Nanobody mutations against a Bacteroidota HMA domain-containing protein

The nanobody covers a largely helical surface of its target, an HMA domain-containing protein from Bacteroidota. Helices and adjoining loops present leucines and alanines among several glutamates, a glutamine and a lysine.

Target sequence: MQTLRFTTSINCGNCVRAVTPALNELAGAGNWQVDTAVPEKVLTVQSDKLTPEQVVAAVQEEGFEITEA

Starting nanobody: QVQLQESGGGLVQPGGSLRLSCAASGSTSRILLMGWYRQVPGKERELVATIFRKGATVFADSARGRFTISRGNAKNTVYLQMNNLKPEDTAVYYCWSFEGGDPGIETWGQGTQVTVSS

Modelled complex:
């Protein structure tokens, strides 16, 4: 199990709500977190099967900026 | 459970093209991503290209611009078109599928050899 880290534009509760269905489907509920209290808006994803690029693509489809940290 | 059947591998000269196909069967309704990884002997499998159910694609840097990935609308089939092939593309290519959720479930094909040599 690896923790993947990303800087994002997921900056508020409504943004988290918007991305939640995609991340729950991709990674599973409880296997991702967004810290909107920091400037970077860090997304972490726990997975042993997904690549960072696949996470980036899924989040970009939802309209948010994201880069691997 | 999901089963994957690959086809299209073979021997090709540098600069040539191949098209790989992968058909998924079984319980396919939960497949979120499908695509291709490759493995050179002595190395770990590495991503080549994947495509999401909604159509977003991911390519390794080595494949970008030379390979395209697509899927059939009514079929659980994924195609990898490989153009301008180079000797470093020589590997066993594995179809891969991913059912999202907790836990996520991955399935691998049997592998098909691609050899690029003059």
């Amino acid at each position: 199990m690896q923790t993947l880290r990303f800087t994002t534009s997921i900056n508020c509760g409504n943004c988290v709500r918007a991305v939640t269905p995609a991340l729950n489907e991709l990674a599973g509920a409880g296997n991702w977190q967004v810290d909107t209290a920091v400037p970077e808006k860090v997304l972490t994803v726990q997975s042993d099967k997904l690549t960072p690029e696949q996470v980036v693509a899924a989040v970009q489809e939802e309209g948010f900026e994201i880069t691997e940290a | 459970q999901v089963q994957l059947q690959e086809s299209g591998g073979g021997l090709v000269q540098p600069g040539g093209s191949l098209r790989l196909s992968c058909a998924a069967s079984g319980s396919t309704s939960r497949i979120l991503l499908m695509g291709w990884y490759r493995q050179v002997p002595g190395k770990e499998r590495e991503l080549v290209a994947t495509i999401f159910r909604k159509g977003a694609t991911v390519f390794a840097d080595s494949a970008r611009g030379r390979f395209t990935i697509s899927r059939g609308n009514a079929k659980n089939t994924v195609y990898l078109q490989m153009n301008n092939l180079k000797p470093e593309d020589t590997a066993v290519y594995y179809c891969w599928s991913f059912e999202g959720g907790d836990p996520g479930i991955e399935t691998w094909g049997q592998g098909t050899q691609v050899t690029v040599s003059s």

Residues are numbered sequentially along each chain, without an antibody numbering scheme. Every structure and outcome here reflects how a prediction model sees the interface, and none is a laboratory measurement.

In the starting design, CDR1 meets target Glu25, Leu26 and Gln54. CDR2 lies along the target helix from Glu53 to Glu61 and also reaches Glu25, while CDR3 contacts target Glu25, Lys49 and Leu50. Each trial applies a script-chosen mutation to the incumbent, the best design so far, and is judged against it.

Trial 1. G100E, in CDR3, greatly reduces predicted binding. Binder Gly100 only grazes target Glu25 and Leu26, and with glutamate in its place the nanobody cannot be positioned reliably. A negative charge near target Glu25 may be repelled, or the loop may need the flexibility of glycine.

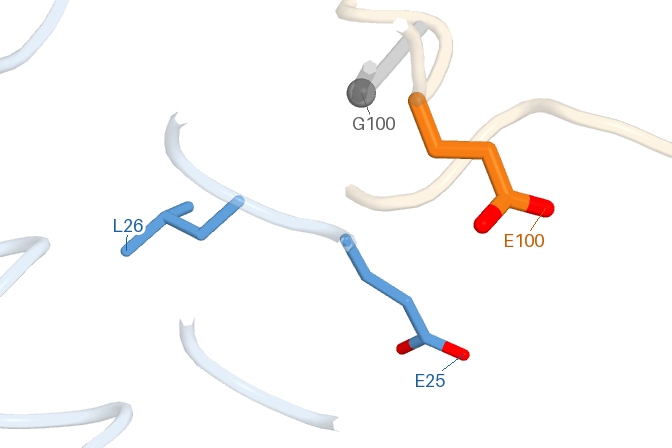
G100E beside target Glu25 and Leu26, with the old side chain in gray, the new one in orange and target residues in blue. These views use one predicted model apiece and draw its polar contacts as dashes; some don't hold up in repeat predictions, and the text doesn't count them.

Trial 2. With V58I in CDR2, predicted binding is reduced. Binder Val58 rests against target Glu53 and Gln54. Isoleucine keeps both contacts and extends to target Ala57, yet the design fares worse, which suggests that the extra bulk fits poorly against this helix.

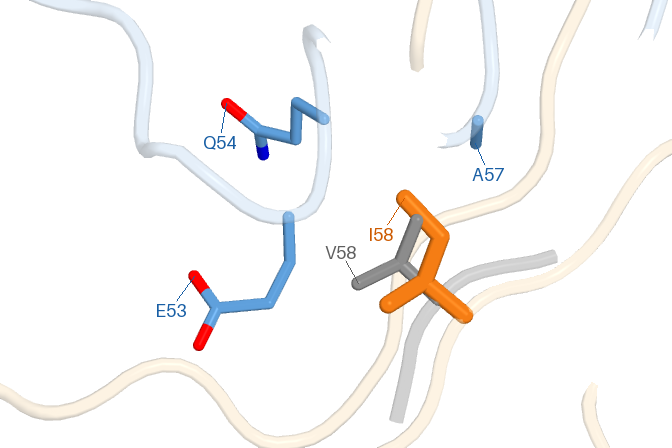
V58I with target Glu53, Gln54 and Ala57.

Trial 3. F98I, in CDR3, leaves predicted binding sharply reduced. The ring of binder Phe98 lies against target Lys49 and Leu50, whereas the isoleucine variant yields no dependable pose. Both side chains are hydrophobic, so the reach or flat face of the ring probably matters.

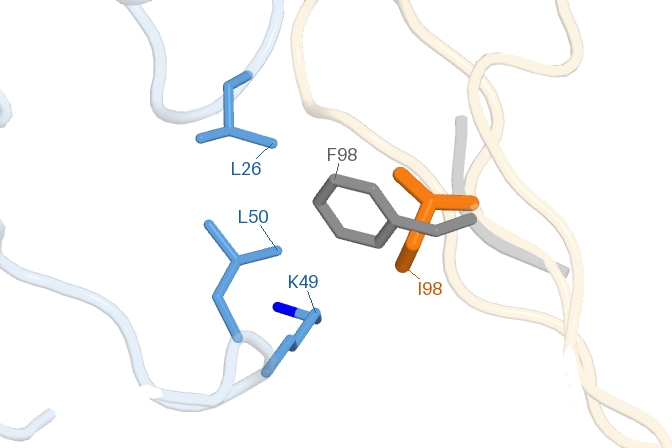
F98I laid onto the earlier design's pose, with target Leu26, Lys49 and Leu50.

Trial 4. K54R, in CDR2, improves predicted binding. Binder Lys54 makes only marginal contact with target Glu61 and Glu62, while arginine forms a salt bridge with Glu62. The charge is the same, so the gain plausibly comes from how the longer, flat-ended side chain meets the helix. This variant becomes the incumbent.

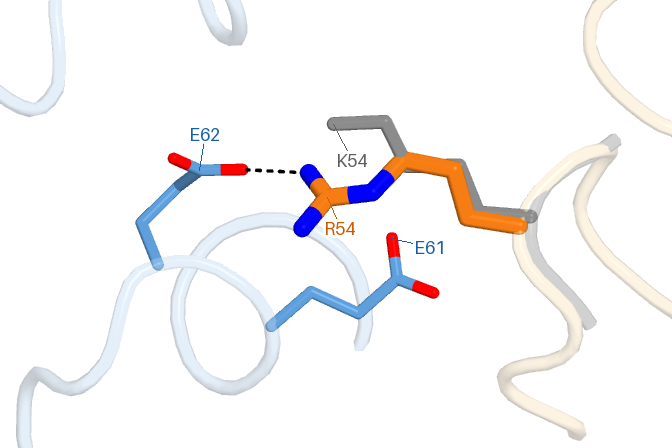
K54R next to target Glu61 and Glu62.

Trial 5. After G104V in CDR3, predicted binding is improved. Binder Gly104 scarcely reaches target Lys49, but valine sits against both Lys49 and Ala27. Binder Phe98 also gains contact with target Leu26. A compact hydrophobic group appears to fill spare room and help seat the loop. Val104 is carried forward with Arg54.

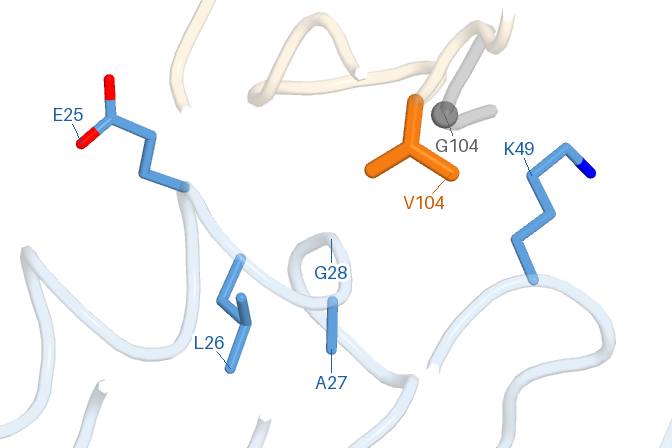
G104V among target Glu25, Leu26, Ala27, Gly28 and Lys49.

Trial 6. V104I leaves predicted binding essentially unchanged. At this CDR3 position isoleucine touches target Ala27 and Lys49, just as valine does. The added carbon seems to be tolerated without finding a new partner, and the incumbent keeps Val104.

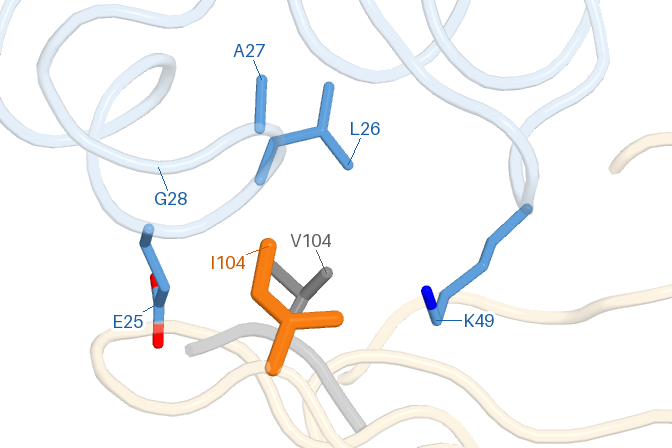
V104I among target Glu25, Leu26, Ala27, Gly28 and Lys49.

Trial 7. The CDR1 mutation L32Q strongly reduces predicted binding. Binder Leu32 leans on target Glu25 and Leu26, while glutamine holds only Glu25. Binder Val104 also loses target Ala27. A polar amide is probably a poor replacement for leucine-to-leucine packing, and the disturbance appears to spread to CDR3.

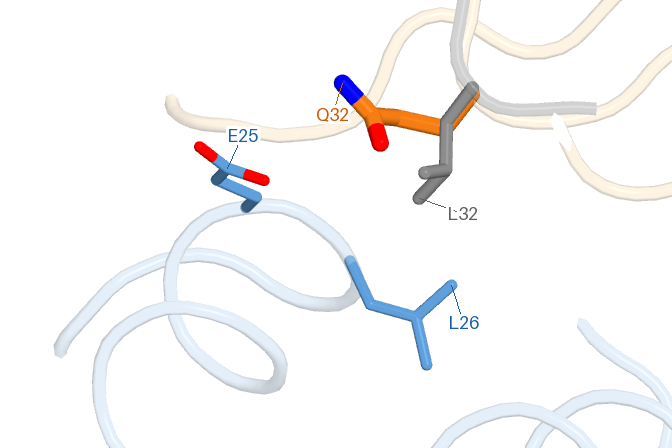
L32Q beside target Glu25 and Leu26.

Trial 8. With L33I in CDR1, predicted binding is improved. In the incumbent, Leu33 only brushes target Gln54; isoleucine lightly touches target Leu26, Leu50 and Gln54. Binder framework Tyr37 meanwhile loses its hydrogen bond to target Gln54. Branching nearer the backbone may suit the target leucines, but these contacts do not clearly explain the gain. Ile33 joins Arg54 and Val104 in the incumbent.

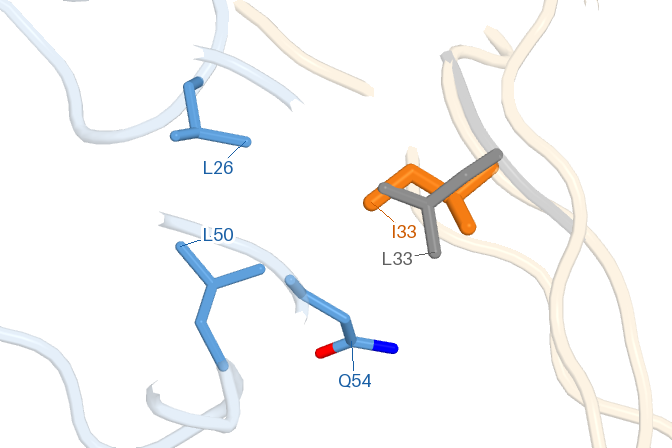
L33I with target Leu26, Leu50 and Gln54.

Trial 9. W96L, at the base of CDR3, reduces predicted binding by a wide margin. Binder Trp96 lies against target Gln54, and the leucine variant has no trustworthy placement on the target. The broad indole ring may provide a surface for the glutamine, or support for the loop, that leucine cannot.

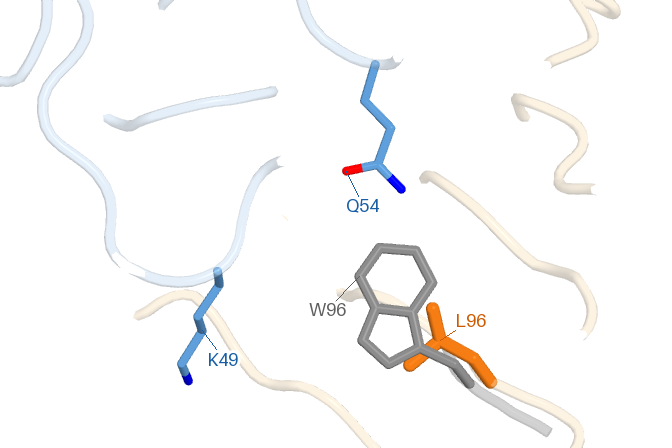
W96L near target Lys49 and Gln54.

Trial 10. For E106W in CDR3, predicted binding is greatly reduced. Binder Glu106 packs against target Lys49, and with tryptophan the arrangement of the complex becomes uncertain. Although no salt bridge is modelled there, a negative charge beside the lysine may be favorable. Added bulk could also contribute to the loss.

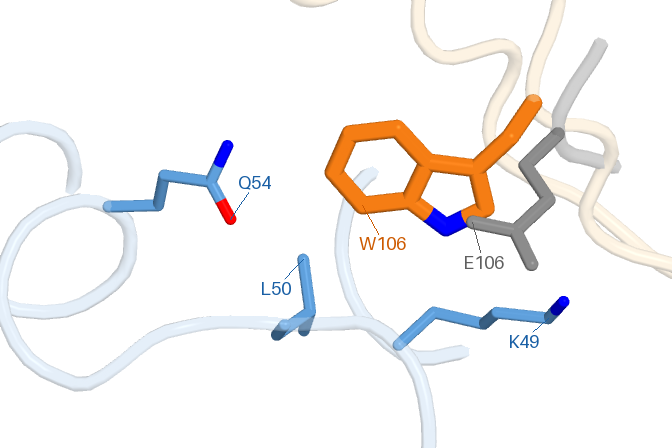
E106W with target Lys49, Leu50 and Gln54.

Trial 11. V58D, in CDR2, sharply reduces predicted binding. Binder Val58 contacts target Glu53 and Gln54, but the aspartate variant adopts a different pose, with Asp58 in a salt bridge to target Arg17. An acid is plausibly unwelcome beside target Glu53. The new ion pair belongs to another arrangement and does not reinforce the original interface.

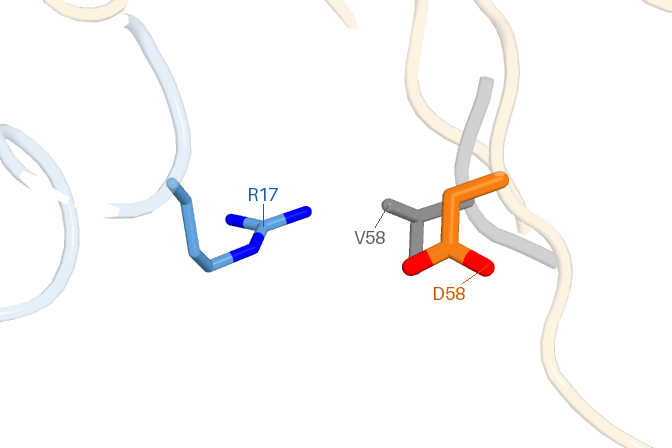
V58D and target Arg17, with the old binder laid onto the new pose.

Trial 12. With R54Y in CDR2, predicted binding is about unchanged. Binder Arg54 rests on target Glu61 and pairs with Glu62, whereas tyrosine keeps only Glu61. Binder Ala56 also loses its packing and backbone hydrogen bond to target Glu61. The contacts do not explain why these losses cost so little, though the flat ring may compensate. Arg54 stays in the incumbent.

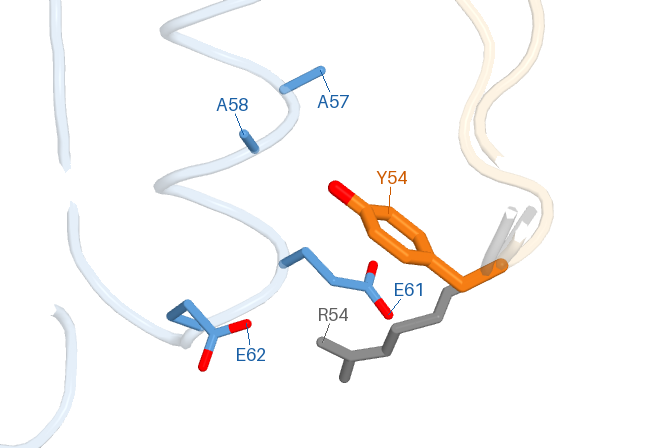
R54Y alongside target Ala57, Ala58, Glu61 and Glu62.

Trial 13. R54I reduces predicted binding. Isoleucine retains the contact with target Glu61 but gives up the salt bridge to Glu62, and binder Ala56 loses its backbone hydrogen bond to Glu61. Tyrosine tolerates those same losses, so they cannot be the whole explanation. A long side chain with a planar end may fit better than a short, branched one.

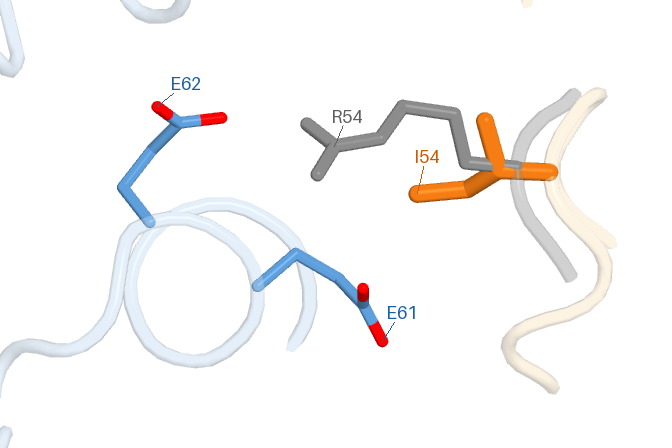
R54I next to target Glu61 and Glu62.

Trial 14. E106I, in CDR3, leaves predicted binding much reduced. Like glutamate, isoleucine touches target Lys49, but binder Phe98 loses that lysine and binder Val104 loses target Ala27. Together with the tryptophan result, this suggests that the glutamate's charge or polarity helps arrange CDR3 around the lysine.

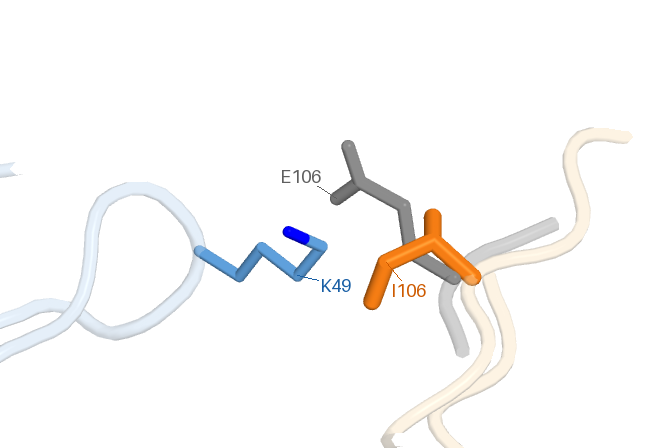
E106I beside target Lys49.

Trial 15. Under W96Y, predicted binding is heavily reduced. The incumbent's Trp96 contacts target Gln54, while the tyrosine variant cannot be placed with confidence. Since neither leucine nor a smaller aromatic ring substitutes, this CDR3 position probably depends on the size and shape of tryptophan.

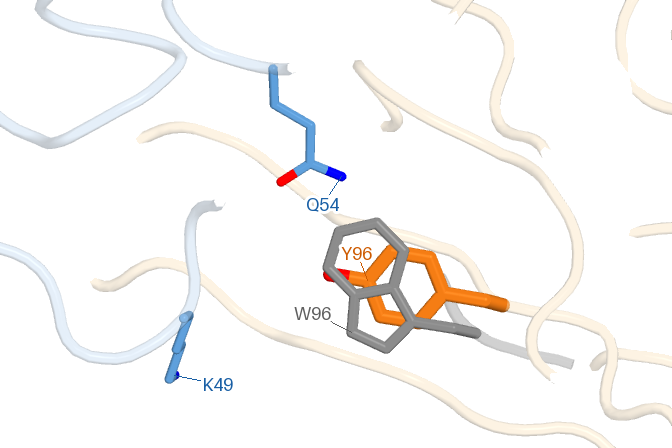
W96Y near target Lys49 and Gln54.

Trial 16. V58I, now on the incumbent carrying L33I+K54R+G104V, greatly reduces predicted binding. As in trial 2, isoleucine adds target Ala57 to the contacts with Glu53 and Gln54. This time binder Ala56 also loses its packing and backbone hydrogen bond to target Glu61. The larger side chain may nudge that part of CDR2 off the helix, at a cost that depends on the surrounding sequence.

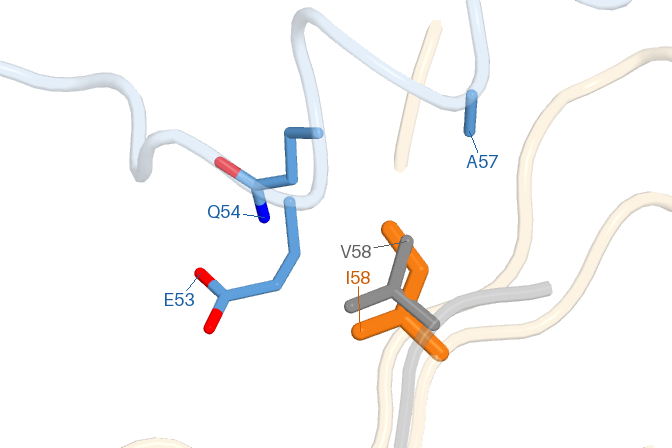
V58I with target Glu53, Gln54 and Ala57.

Trial 17. V104F, in CDR3, brings a large reduction in predicted binding. Phenylalanine keeps target Lys49 but loses Ala27. Binder Asp102 gains contact with target Gly28, yet binder Phe98 leaves target Lys49, and target Gln54 loses its hydrogen bond with binder Thr50 and its packing with binder Val58. The ring seems too large for a site that accepts valine and isoleucine, shifting the interface as far away as CDR2.

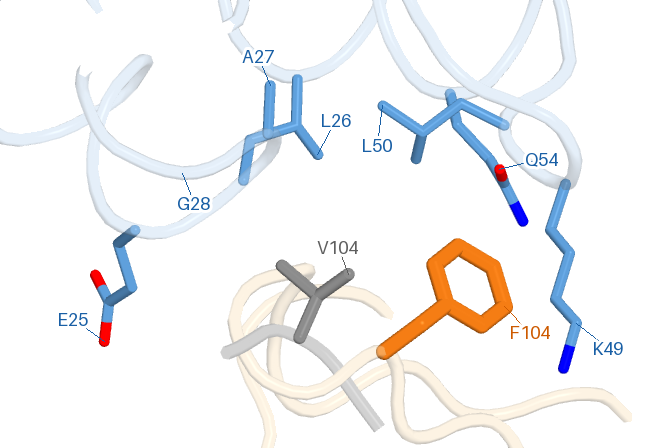
V104F with target Glu25, Leu26, Ala27, Gly28, Lys49, Leu50 and Gln54.

Trial 18. With F98E in CDR3, predicted binding is severely reduced. The incumbent's Phe98 spans target Leu26, Lys49 and Leu50, and no reliable complex emerges with glutamate. An acid could in principle pair with the lysine, but this site more likely calls for a broad nonpolar ring, as the isoleucine result also suggests.

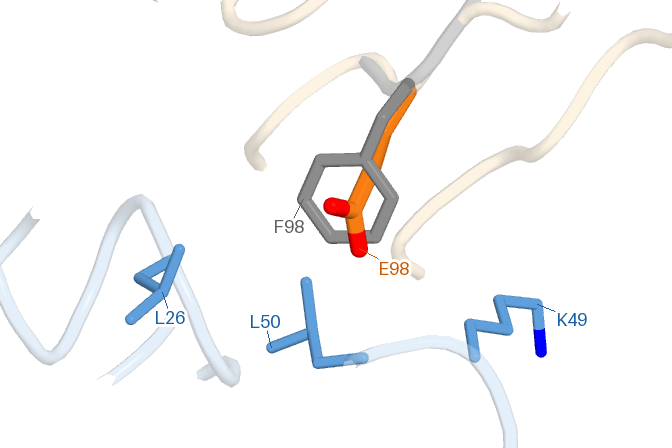
F98E laid onto the earlier design's pose, with target Leu26, Lys49 and Leu50.

Trial 19. V58N, in CDR2, strongly reduces predicted binding. Binder Val58 sits against target Glu53 and Gln54, while the asparagine variant's pose is left uncertain. Asparagine is neutral, so charge repulsion cannot explain every loss at this position. With isoleucine and aspartate also faring worse, both the size and the nonpolar character of valine appear to matter.

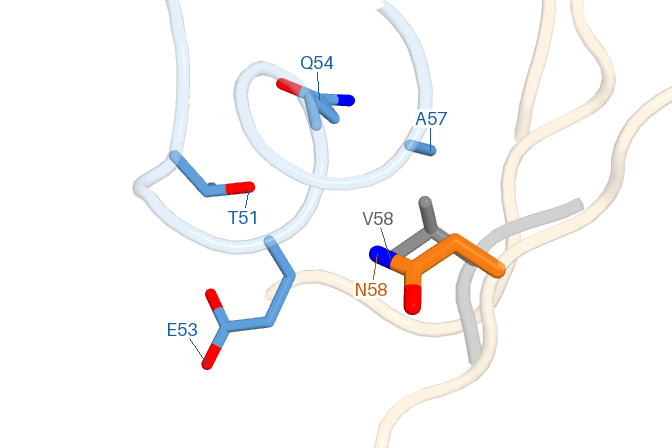
V58N laid onto the earlier design's pose, with target Thr51, Glu53, Gln54 and Ala57.

The best design overall carries L33I+K54R+G104V. Its predicted binding is greatly improved over the starting nanobody, and its interface is modelled with confidence.

Final nanobody: QVQLQESGGGLVQPGGSLRLSCAASGSTSRILIMGWYRQVPGKERELVATIFRRGATVFADSARGRFTISRGNAKNTVYLQMNNLKPEDTAVYYCWSFEGGDPVIETWGQGTQVTVSS

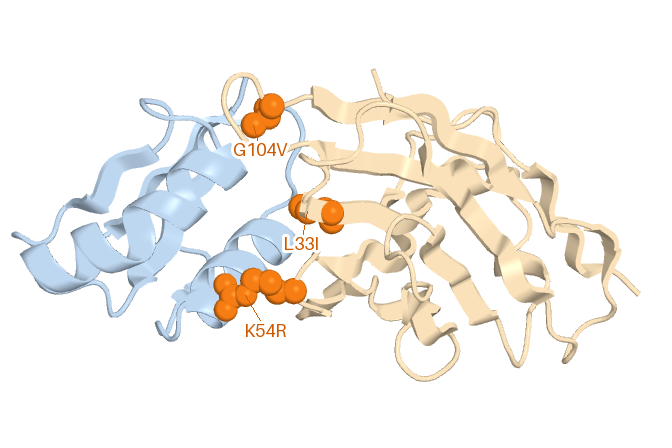
The whole final complex, with the target in pale blue, the binder in pale orange and side chains that differ from the start as orange spheres.

Over target Leu26, Ala27, Lys49 and Leu50, the predictions favor closely fitted hydrophobic groups on the binder: leucine at 32, isoleucine at 33, phenylalanine at 98, and valine or isoleucine at 104. Beside target Lys49, they prefer binder Glu106 to either hydrophobic replacement tried.

Around target Gln54, they favor the large ring of binder Trp96 and the small, nonpolar Val58. Near target Glu61 and Glu62, arginine or tyrosine serves best at binder position 54, so a salt bridge there appears optional. Other binder residues support the modelled interface but remain untested: Leu47, Thr50 and Phe52 at target Gln54, Ala56 at target Glu61, and Arg53 and the Gly101 backbone at target Glu25.

The predictions argue against acids at binder positions 58, 98 and 100, polar amides at 32 and 58, and smaller side chains at 96 and 98. They also disfavor enlarging Val58 or putting a bulky ring at 104, even though both changes create new contacts. What they reward on this surface is a modest adjustment of shape that preserves the surrounding packing.